The target was N-acetylmuramoyl-L-alanine amidase from Actinomycetes.

Target sequence: MERTTPFPSRRGLLMGTALAAVPYALFPDARAAARPQAVDHPGAAWHPASRSNYTPSNRPRAHPLHYVVVHVAQTTYSGTLSVFRNPRTKVSAHYVVRSSDGHVAQCVRETDIAWHAGNWDYNTRSIGIEHEGWASRPKYFTDAMYQRSARLTAAICARYDIPRNRAHIIGHHEVPGSDHTDPGRHWDWKRYMRLVDKYA

Starting nanobody, numbered sequentially along the chain: EVQLVESGGGLVQTGGSLRLSCTASGSISSFLFVGWYRQVPGTQYELVAGINIFGLINYEDSVKGRFTISRDNAKNTLYLQMNSLKPEDTGMYYCAGRRPGGGRMSWGQGTQVTVSS

The two are predicted to dock like this:
């Protein structure tokens, strides 16, 4: 079990924001609104993040994918989608999993770089999966959520040949330089990893 | 960079009360989420109570009914009123929050709460 002690840091401000956002935010894709492509995960609902909240790319060609990062939103499913749609927030994830039934929204295409890890290198090399709820409220980590999130993670790992282990399927708190604590102590990693293997 | 400074920790007997304060150097109402975390050394941080940008408040089940989080936006201050304290509430308490603009956390340096039996 990995543990991290959040440390007040004056250094962390610059890595997750300025470099990742500015270059690509200045190159709007004039065609992007015309025809959103089908979702990358079958059965996901397309709920696009603002173009100001992710970086267009051509992954895995430009950046090989090595990680799946598990997040907890500290808000509702609809609140999460709203945060990603708001261009002022400068955050996004590829997927959001609803607590009640495990429904999956896709907000950023897998080929593009979502701004979720707080570490640019990890943003470029990962898929971010956001989970509805609060880390303090284990009732949000329902069976439906674990099942559908694990199925999603297994599919991603198969698509990009990501090893199905805790070195590659990690919590936000395990990202190097992370000052975040999610998914927190109530997230059942043993159960999650068992399910990921089940759906492989 | 927004700095967070906690105060109000201390030693208190079981059944007592403390009020923690956290003053921000910038706008606390702009945080995507801000809350109180606690840690017993060698364990993960536990989110005790928090307020998100939509004003929704959540508590750890173990403190629900005993602790109350509140925010004074004019003073850029977050509070935690802690009543009916138990020895299990002992720990280092941190004010922390997630800002927009990249989603980086701001963390205070912590304030010790010790509940004696």
């Amino acid at each position: 079990m990995e543990r991290t002690t959040p440390f007040p840091s004056r250094r962390g401000l610059l890595m997750g924001t300025a470099l990742a956002a500015v270059p690509y935010a200045l190159f709007p894709d004039a065609r992007a609104a015309a025809r959103p492509q089908a979702v990358d995960h079958p059965g996901a609902a397309w709920h696009p993040a603002s173009r100001s909240n992710y970086t267009p790319s051509n992954r895995p060609r430009a950046h090989p994918l090595h990680y799946v990062v598990v997040h907890v939103a500290q808000t509702t499913y609809s609140g999460t989608l709203s945060v990603f749609r708001n261009p002022r927030t400068k955050v996004s994830a590829h997927y959001v999993v609803r607590s009640s039934d495990g429904h999956v929204a896709q907000c950023v295409r897998e080929t593009d770089i979502a701004w979720h890890a707080g570490n640019w290198d990890y943003n470029t090399r990962s898929i971010g999966i956001e989970h509805e709820g609060w880390a303090s409220r284990p009732k949000y980590f329902t069976d439906a959520m674990y099942q559908r999130s694990a199925r999603l993670t297994a599919a991603i790992c198969a698509r990009y040949d990501i090893p199905r282990n805790r070195a590659h399927i990690i919590g936000h708190h395990e990202v190097p330089g992370s000052d975040h604590t999610d998914p927190g102590r109530h997230w059942d990693w043993k159960r999650y990893m068992r399910l990921v293997d089940k759906y492989a | 960079e927004v700095q967070l400074v906690e105060s109000g920790g201390g030693l208190v007997q079981t059944g007592g009360s403390l009020r923690l304060s956290c003053t921000a150097s910038g706008s606390i109402s702009s945080f995507l989420f801000v809350g109180w975390y606690r840690q017993v050394p060698g364990t993960q941080y536990e989110l005790v109570a928090g307020i998100n940008i939509f004003g929704l408040i959540n508590y750890e089940d173990s403190v629900k009914g005993r602790f109350t989080i509140s925010r004074d936006n004019a003073k850029n201050t977050l509070y935690l009123q802690m009543n009916s304290l138990k020895p299990e509430d002992t720990g280092m308490y941190y004010c922390a929050g997630r800002r927009p603009g990249g989603g980086r956390m701001s963390w205070g340096q912590g304030t010790q709460v010790t509940v004696s039996s």

All structures and binding effects described here came from computation, and none was measured.

## Gly101Asn

Introduced into the starting nanobody, our first reference, Gly101Asn was predicted to be neutral for binding. Gly101, in CDR3, had made a backbone-to-backbone hydrogen bond with target Thr89. The asparagine only grazed that loop, but binder Gly102 picked up the bond, which probably compensated. The reference stayed unchanged.

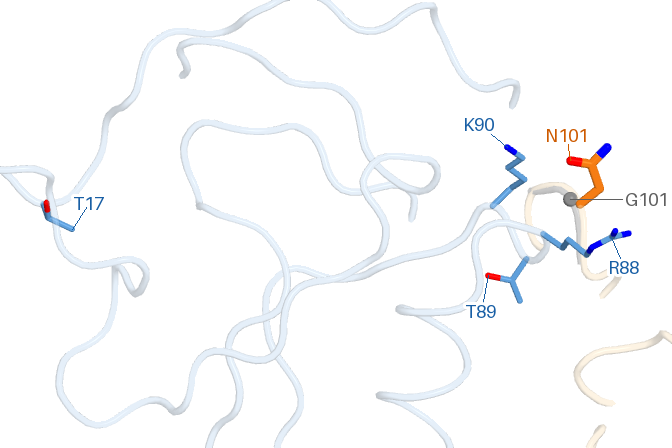
Gly101Asn near target Arg88, Thr89 and Lys90, with the old side chain gray, the new one orange and target residues blue. Each close-up shows one of several predicted models, with close polar atoms joined by dashes; some don't hold up in repeat predictions, and the text doesn't count them.

## Leu56Tyr

Predicted binding after Leu56Tyr was much weaker. This CDR2 leucine had packed against target Trp134, and the mutant could not be placed reliably on the target. The longer, more rigid tyrosine may not have fitted beside the indole.

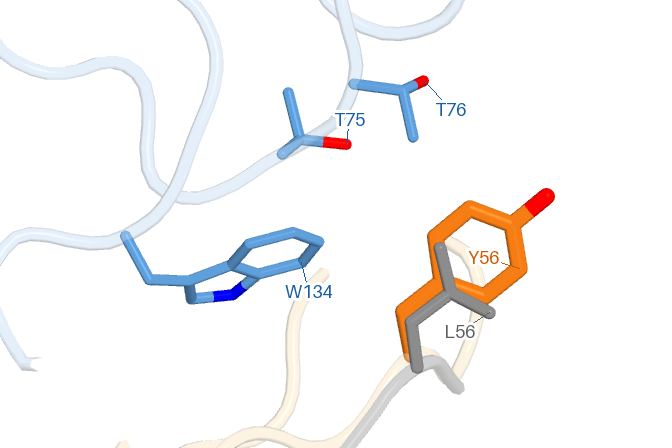
Leu56Tyr with target Thr75, Thr76 and Trp134.

## Leu32Trp

Leu32Trp appeared strongly detrimental to modelled binding. Leu32, in CDR1, had only brushed target Val83, Thr89 and Val91, yet tryptophan left the complex without a convincing pose. Such light contact evidently did not mean there was room for a large ring.

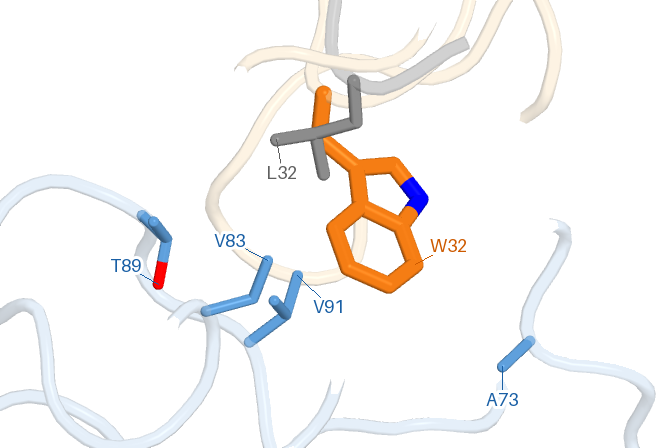
Leu32Trp with target Val83, Thr89 and Val91.

## Asn58Val

In this binder, Asn58Val was a large predicted setback. The CDR2 asparagine had rested against target Trp134 and Arg137 and hydrogen-bonded to the arginine. The mutant had no dependable binding mode, perhaps because a branched, nonpolar side chain suited this partly polar site poorly.

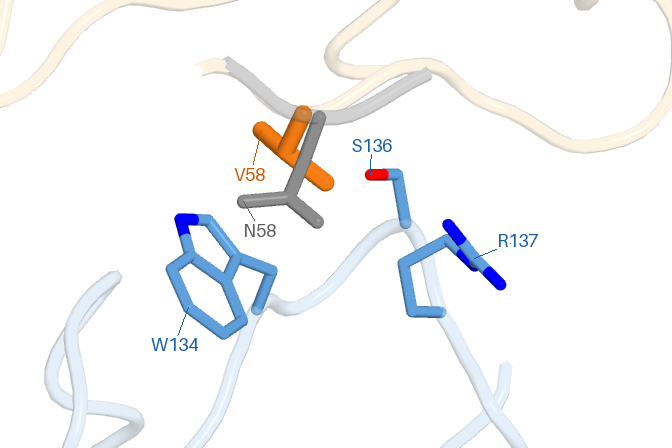
Asn58Val with target Trp134, Ser136 and Arg137.

## Arg98Leu and Pro100Thr

Binding after Arg98Leu and Pro100Thr together was computed to be far weaker. These CDR3 residues had packed on target His180 and Thr89, respectively, and without them the pose became uncertain. Losing either the long, charged side chain or proline's restraint on the loop could have been responsible.

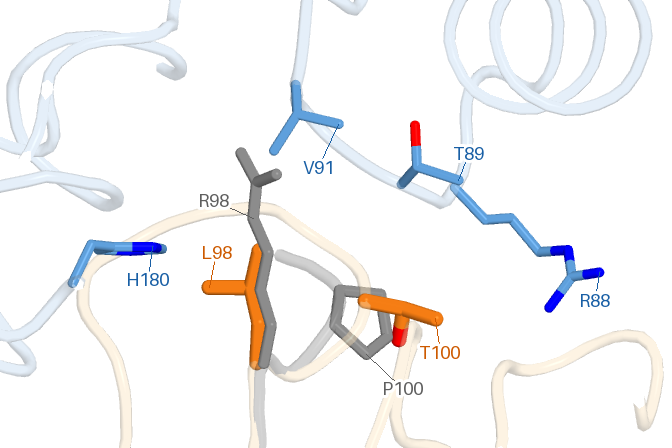
Arg98Leu and Pro100Thr laid onto the reference pose, with target Arg88, Thr89, Val91 and His180.

## Asn58Leu

Asn58Leu appeared highly detrimental to predicted binding, and again no clear pose emerged. Leucine is close to asparagine in shape but has no polar group to offer target Arg137. Taken with valine, it suggested that hydrophobic bulk was unwelcome here.

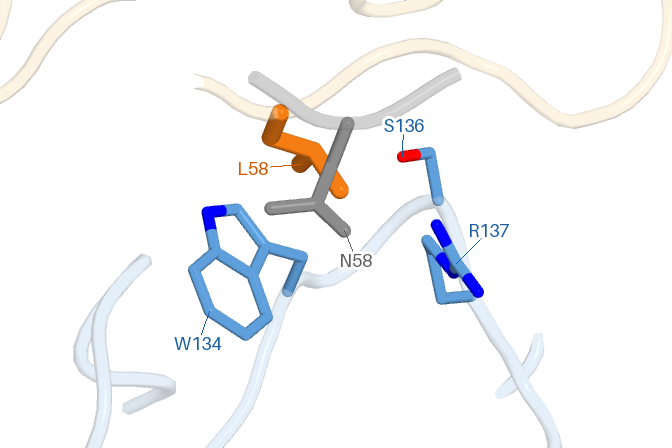
Asn58Leu with target Trp134, Ser136 and Arg137.

## Gly103Gln

Introduced into CDR3, Gly103Gln was a predicted improvement. The glycine had offered only a backbone hydrogen bond to target His180. Glutamine kept it, packed on target Trp115 and Gly118, and hydrogen-bonded to Asn123 and the Gly118 backbone. Elsewhere, binder Arg104 gained bonds to the backbones of target Gly118 and Gly177, and binder Gln44 met target His173. A long polar side chain seemed able to reach partners that glycine could not. This mutant became the reference.

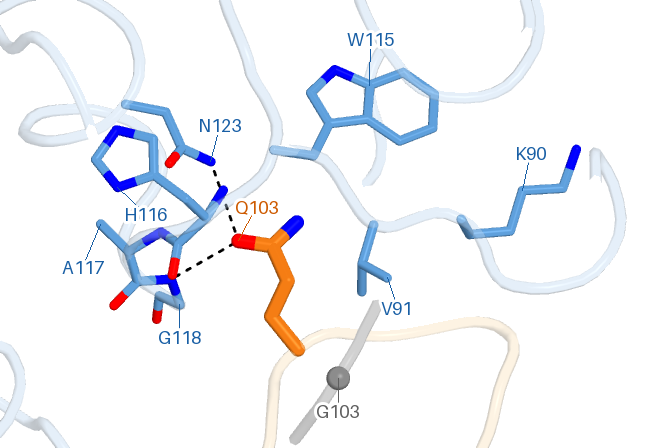
Gly103Gln with target Trp115, Gly118 and Asn123.

## Asn52Trp

Expected binding after Asn52Trp was far weaker. Asn52, in CDR2, had hydrogen-bonded to target Thr75 and the backbone of Gln74. The mutant found no trustworthy pose, presumably because a bulky indole could not reproduce the small amide's close polar fit.

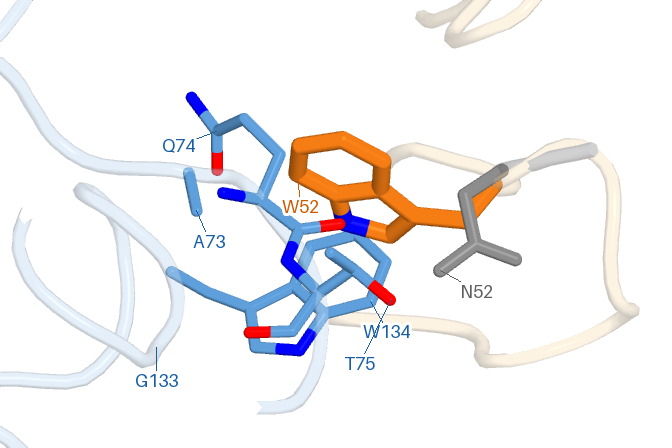
Asn52Trp laid onto the reference pose, with target Gln74, Thr75 and Trp134.

## Asn58Ser

Asn58Ser appeared inconsequential for modelled binding. Serine preserved the packing on target Trp134 and Arg137 and added a hydrogen bond to Ser136, while binder Gln44 lost touch with target His173. Asparagine itself thus seemed dispensable if its replacement was small and polar. The substitution was not carried forward.

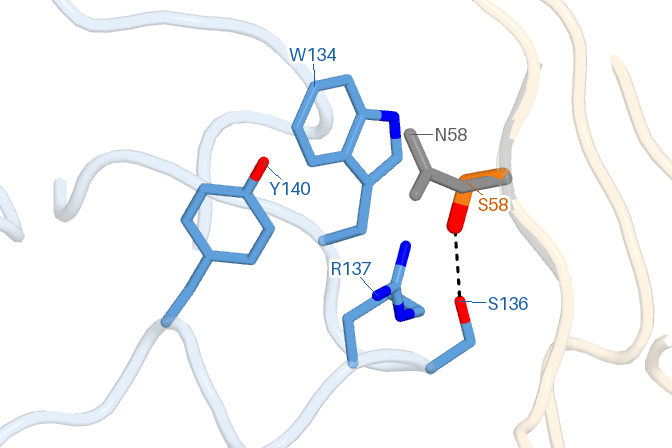
Asn58Ser with target Trp134, Ser136 and Arg137.

## Arg98Lys and Gly102Trp

Introduced together, Arg98Lys and Gly102Trp improved predicted binding. Arg98 had packed on target Val91 and His180; lysine kept the charge and the His180 contact. Gly102 had skimmed target Thr89, Lys90 and Val91, whereas tryptophan reached Pro6, a natural partner for an aromatic ring. Binder Trp107 gained packing on target Asp179, although Gln103 let go of target Trp115 and Asn123, and Gln44 of His173. This comparison could not apportion the credit, and both substitutions entered the reference.

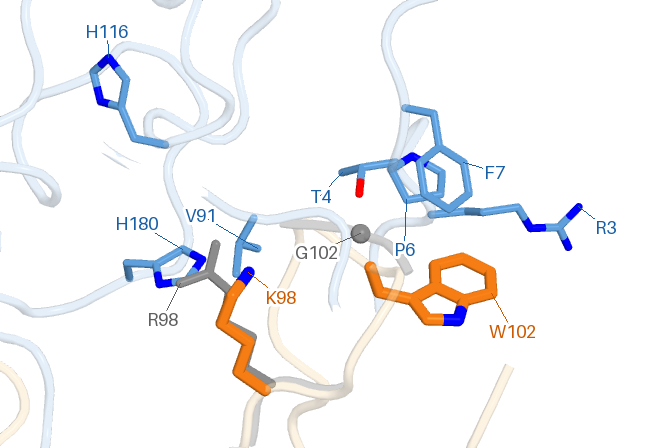
Arg98Lys and Gly102Trp with target Pro6, Val91 and His180.

## Ile57Phe and Asn58Gly

Binding after Ile57Phe and Asn58Gly was predicted to be stronger. Ile57 had made no steady target contact, but Phe57 hydrogen-bonded through its backbone to target Trp134. Gly58 traded the asparagine's contacts with Trp134 and Arg137 for a backbone bond to Ser136. Binder Leu47 and Asn52 replaced Leu56 against Trp134, and Gly101 gained a backbone bond with target Arg88. Removing a side chain may have let the CDR2 main chain approach more closely, though neither substitution was tested alone. The pair became part of the reference.

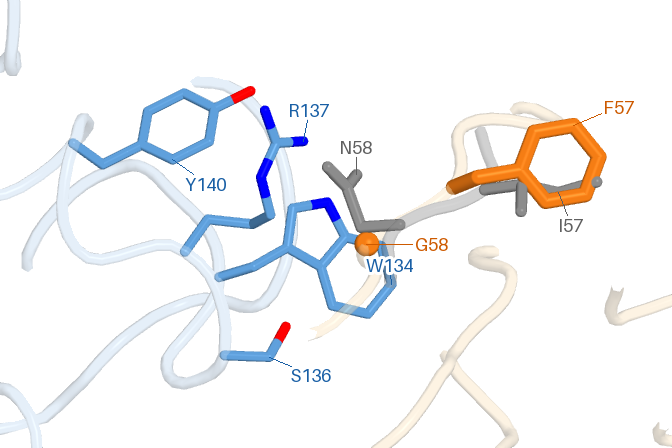
Ile57Phe and Asn58Gly with target Trp134, Ser136 and Arg137.

## Lys98Arg

The reversion Lys98Arg appeared to matter little for computed binding. Arginine packed on target Val91 and His180, which lysine now barely reached. Binder Gln103 also regained its backbone bond to His180, and Arg104 met target Thr4, all without clear benefit. With the two basic residues roughly interchangeable, the earlier gain probably came from Gly102Trp. The reference kept lysine.

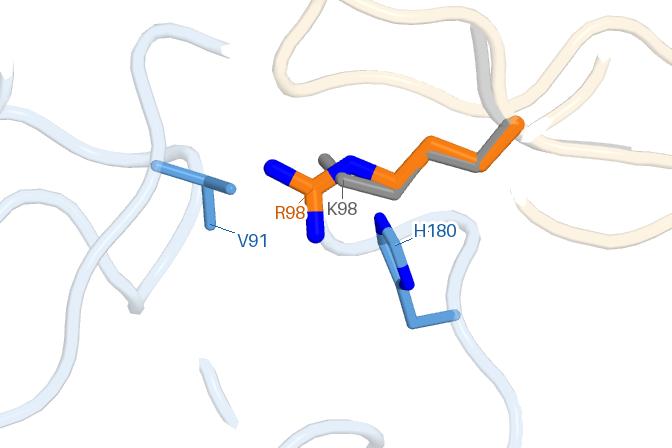
Lys98Arg with target Val91 and His180.

## Met105Gly

In this background, Met105Gly was a severe setback for predicted binding. The CDR3 methionine had packed on target Asp179 and His180, with its backbone hydrogen-bonded to Asp179. Glycine could in principle make that bond, but the pose became unreliable, suggesting that the side chain helped hold the loop in place.

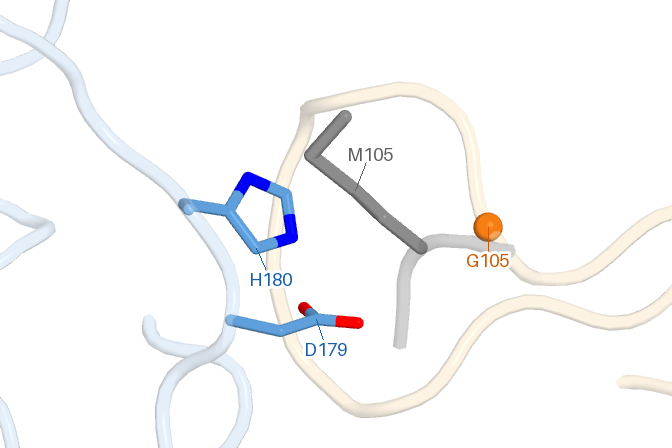
Met105Gly with target Asp179 and His180.

## Tyr59Ser

Modelled binding after Tyr59Ser was stronger. The CDR2 tyrosine had made only glancing contact with target Ser136 and Arg137, whereas serine formed a backbone hydrogen bond to Arg137. Shedding the ring may have helped the main chain settle against this target loop. The mutant became the reference.

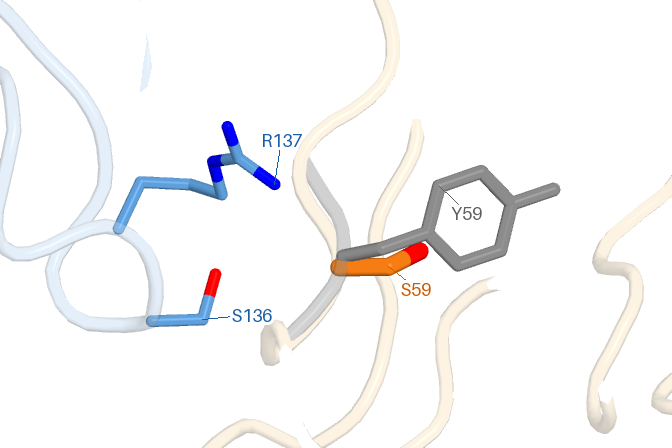
Tyr59Ser with target Ser136 and Arg137.

## Gly58Phe and Arg104Tyr

Gly58Phe with Arg104Tyr appeared very detrimental to predicted binding and gave no credible pose. Gly58 had made a backbone bond to target Ser136. Arg104 had packed and formed a salt bridge with target Asp179, and hydrogen-bonded to the Gly177 backbone. Phenylalanine put hydrophobic bulk where valine and leucine had fared badly, while tyrosine removed the complementary charge. Either might have been enough.

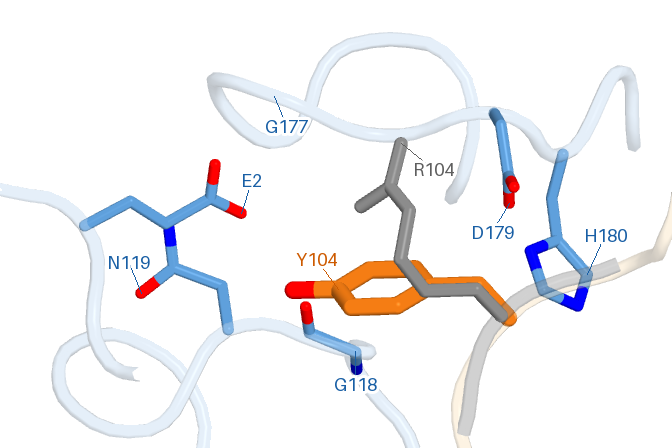
Arg104Tyr laid onto the reference pose, with target Gly177, Asp179 and His180.

## Ser59Gly

Introduced into the reference, Ser59Gly was a major predicted setback. Glycine retained serine's backbone bond to target Arg137 and added one to Ser136, while binder Gly58 lost its own bond to Ser136. That exchange hardly explained so large a drop. Consecutive glycines may have left the strand too flexible.

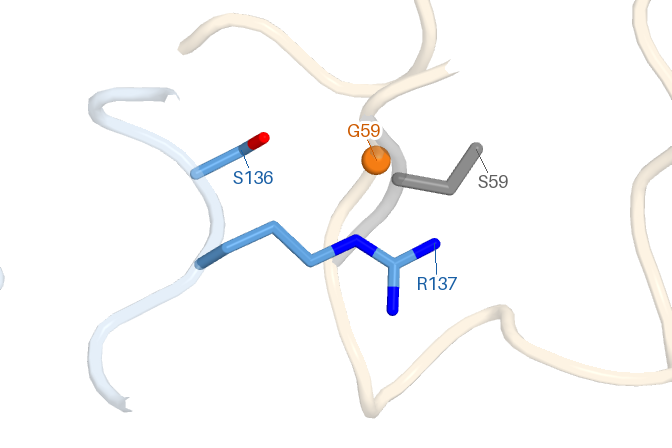
Ser59Gly with target Ser136 and Arg137.

## The final design

The best design was the Tyr59Ser mutant, which also carried Ile57Phe, Asn58Gly, Arg98Lys, Gly102Trp and Gly103Gln. Its interface was modelled with confidence, and its predicted binding was far better than that of the starting nanobody.

Final sequence: EVQLVESGGGLVQTGGSLRLSCTASGSISSFLFVGWYRQVPGTQYELVAGINIFGLFGSEDSVKGRFTISRDNAKNTLYLQMNSLKPEDTGMYYCAGKRPGWQRMSWGQGTQVTVSS

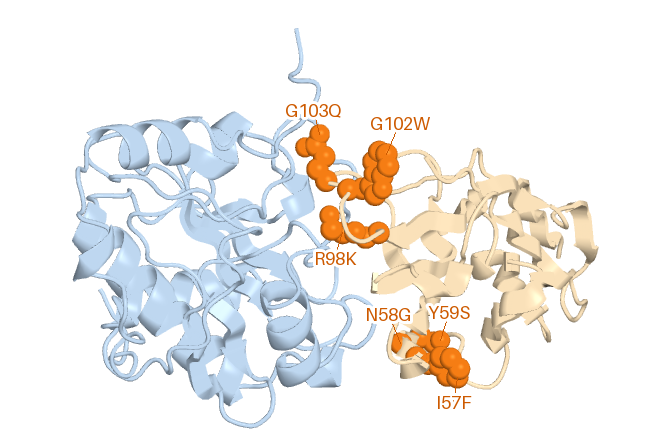
The final complex, with the target pale blue, the binder pale orange and side chains that differ from the start as orange spheres.

## What the target favored

The predictions favored backbone hydrogen bonds from binder residues 57 to 59 to target Trp134, Ser136 and Arg137, best achieved with Phe57, Gly58 and Ser59. Beside them, binder Glu60 and Glu46 formed salt bridges with target Arg185, and Asp61 with Arg137, though these were never varied. Position 52 suited a small amide for target Gln74 and Thr75.

In CDR3, the models favored positively charged Arg104 and the packing of Met105 at target Asp179 and His180, supported by framework Trp107. Binder Pro100 and Gly101 engaged the target loop around Thr89, and position 98 accepted lysine or arginine. Glutamine at 103 and probably tryptophan at 102 helped, although neither kept a steady contact in the final model.

The predictions argued against large aromatics at binder positions 32, 52 and 56, hydrophobic bulk at 58, glycine at 105 or at 59 beside Gly58, and the combination of Leu98 with Thr100.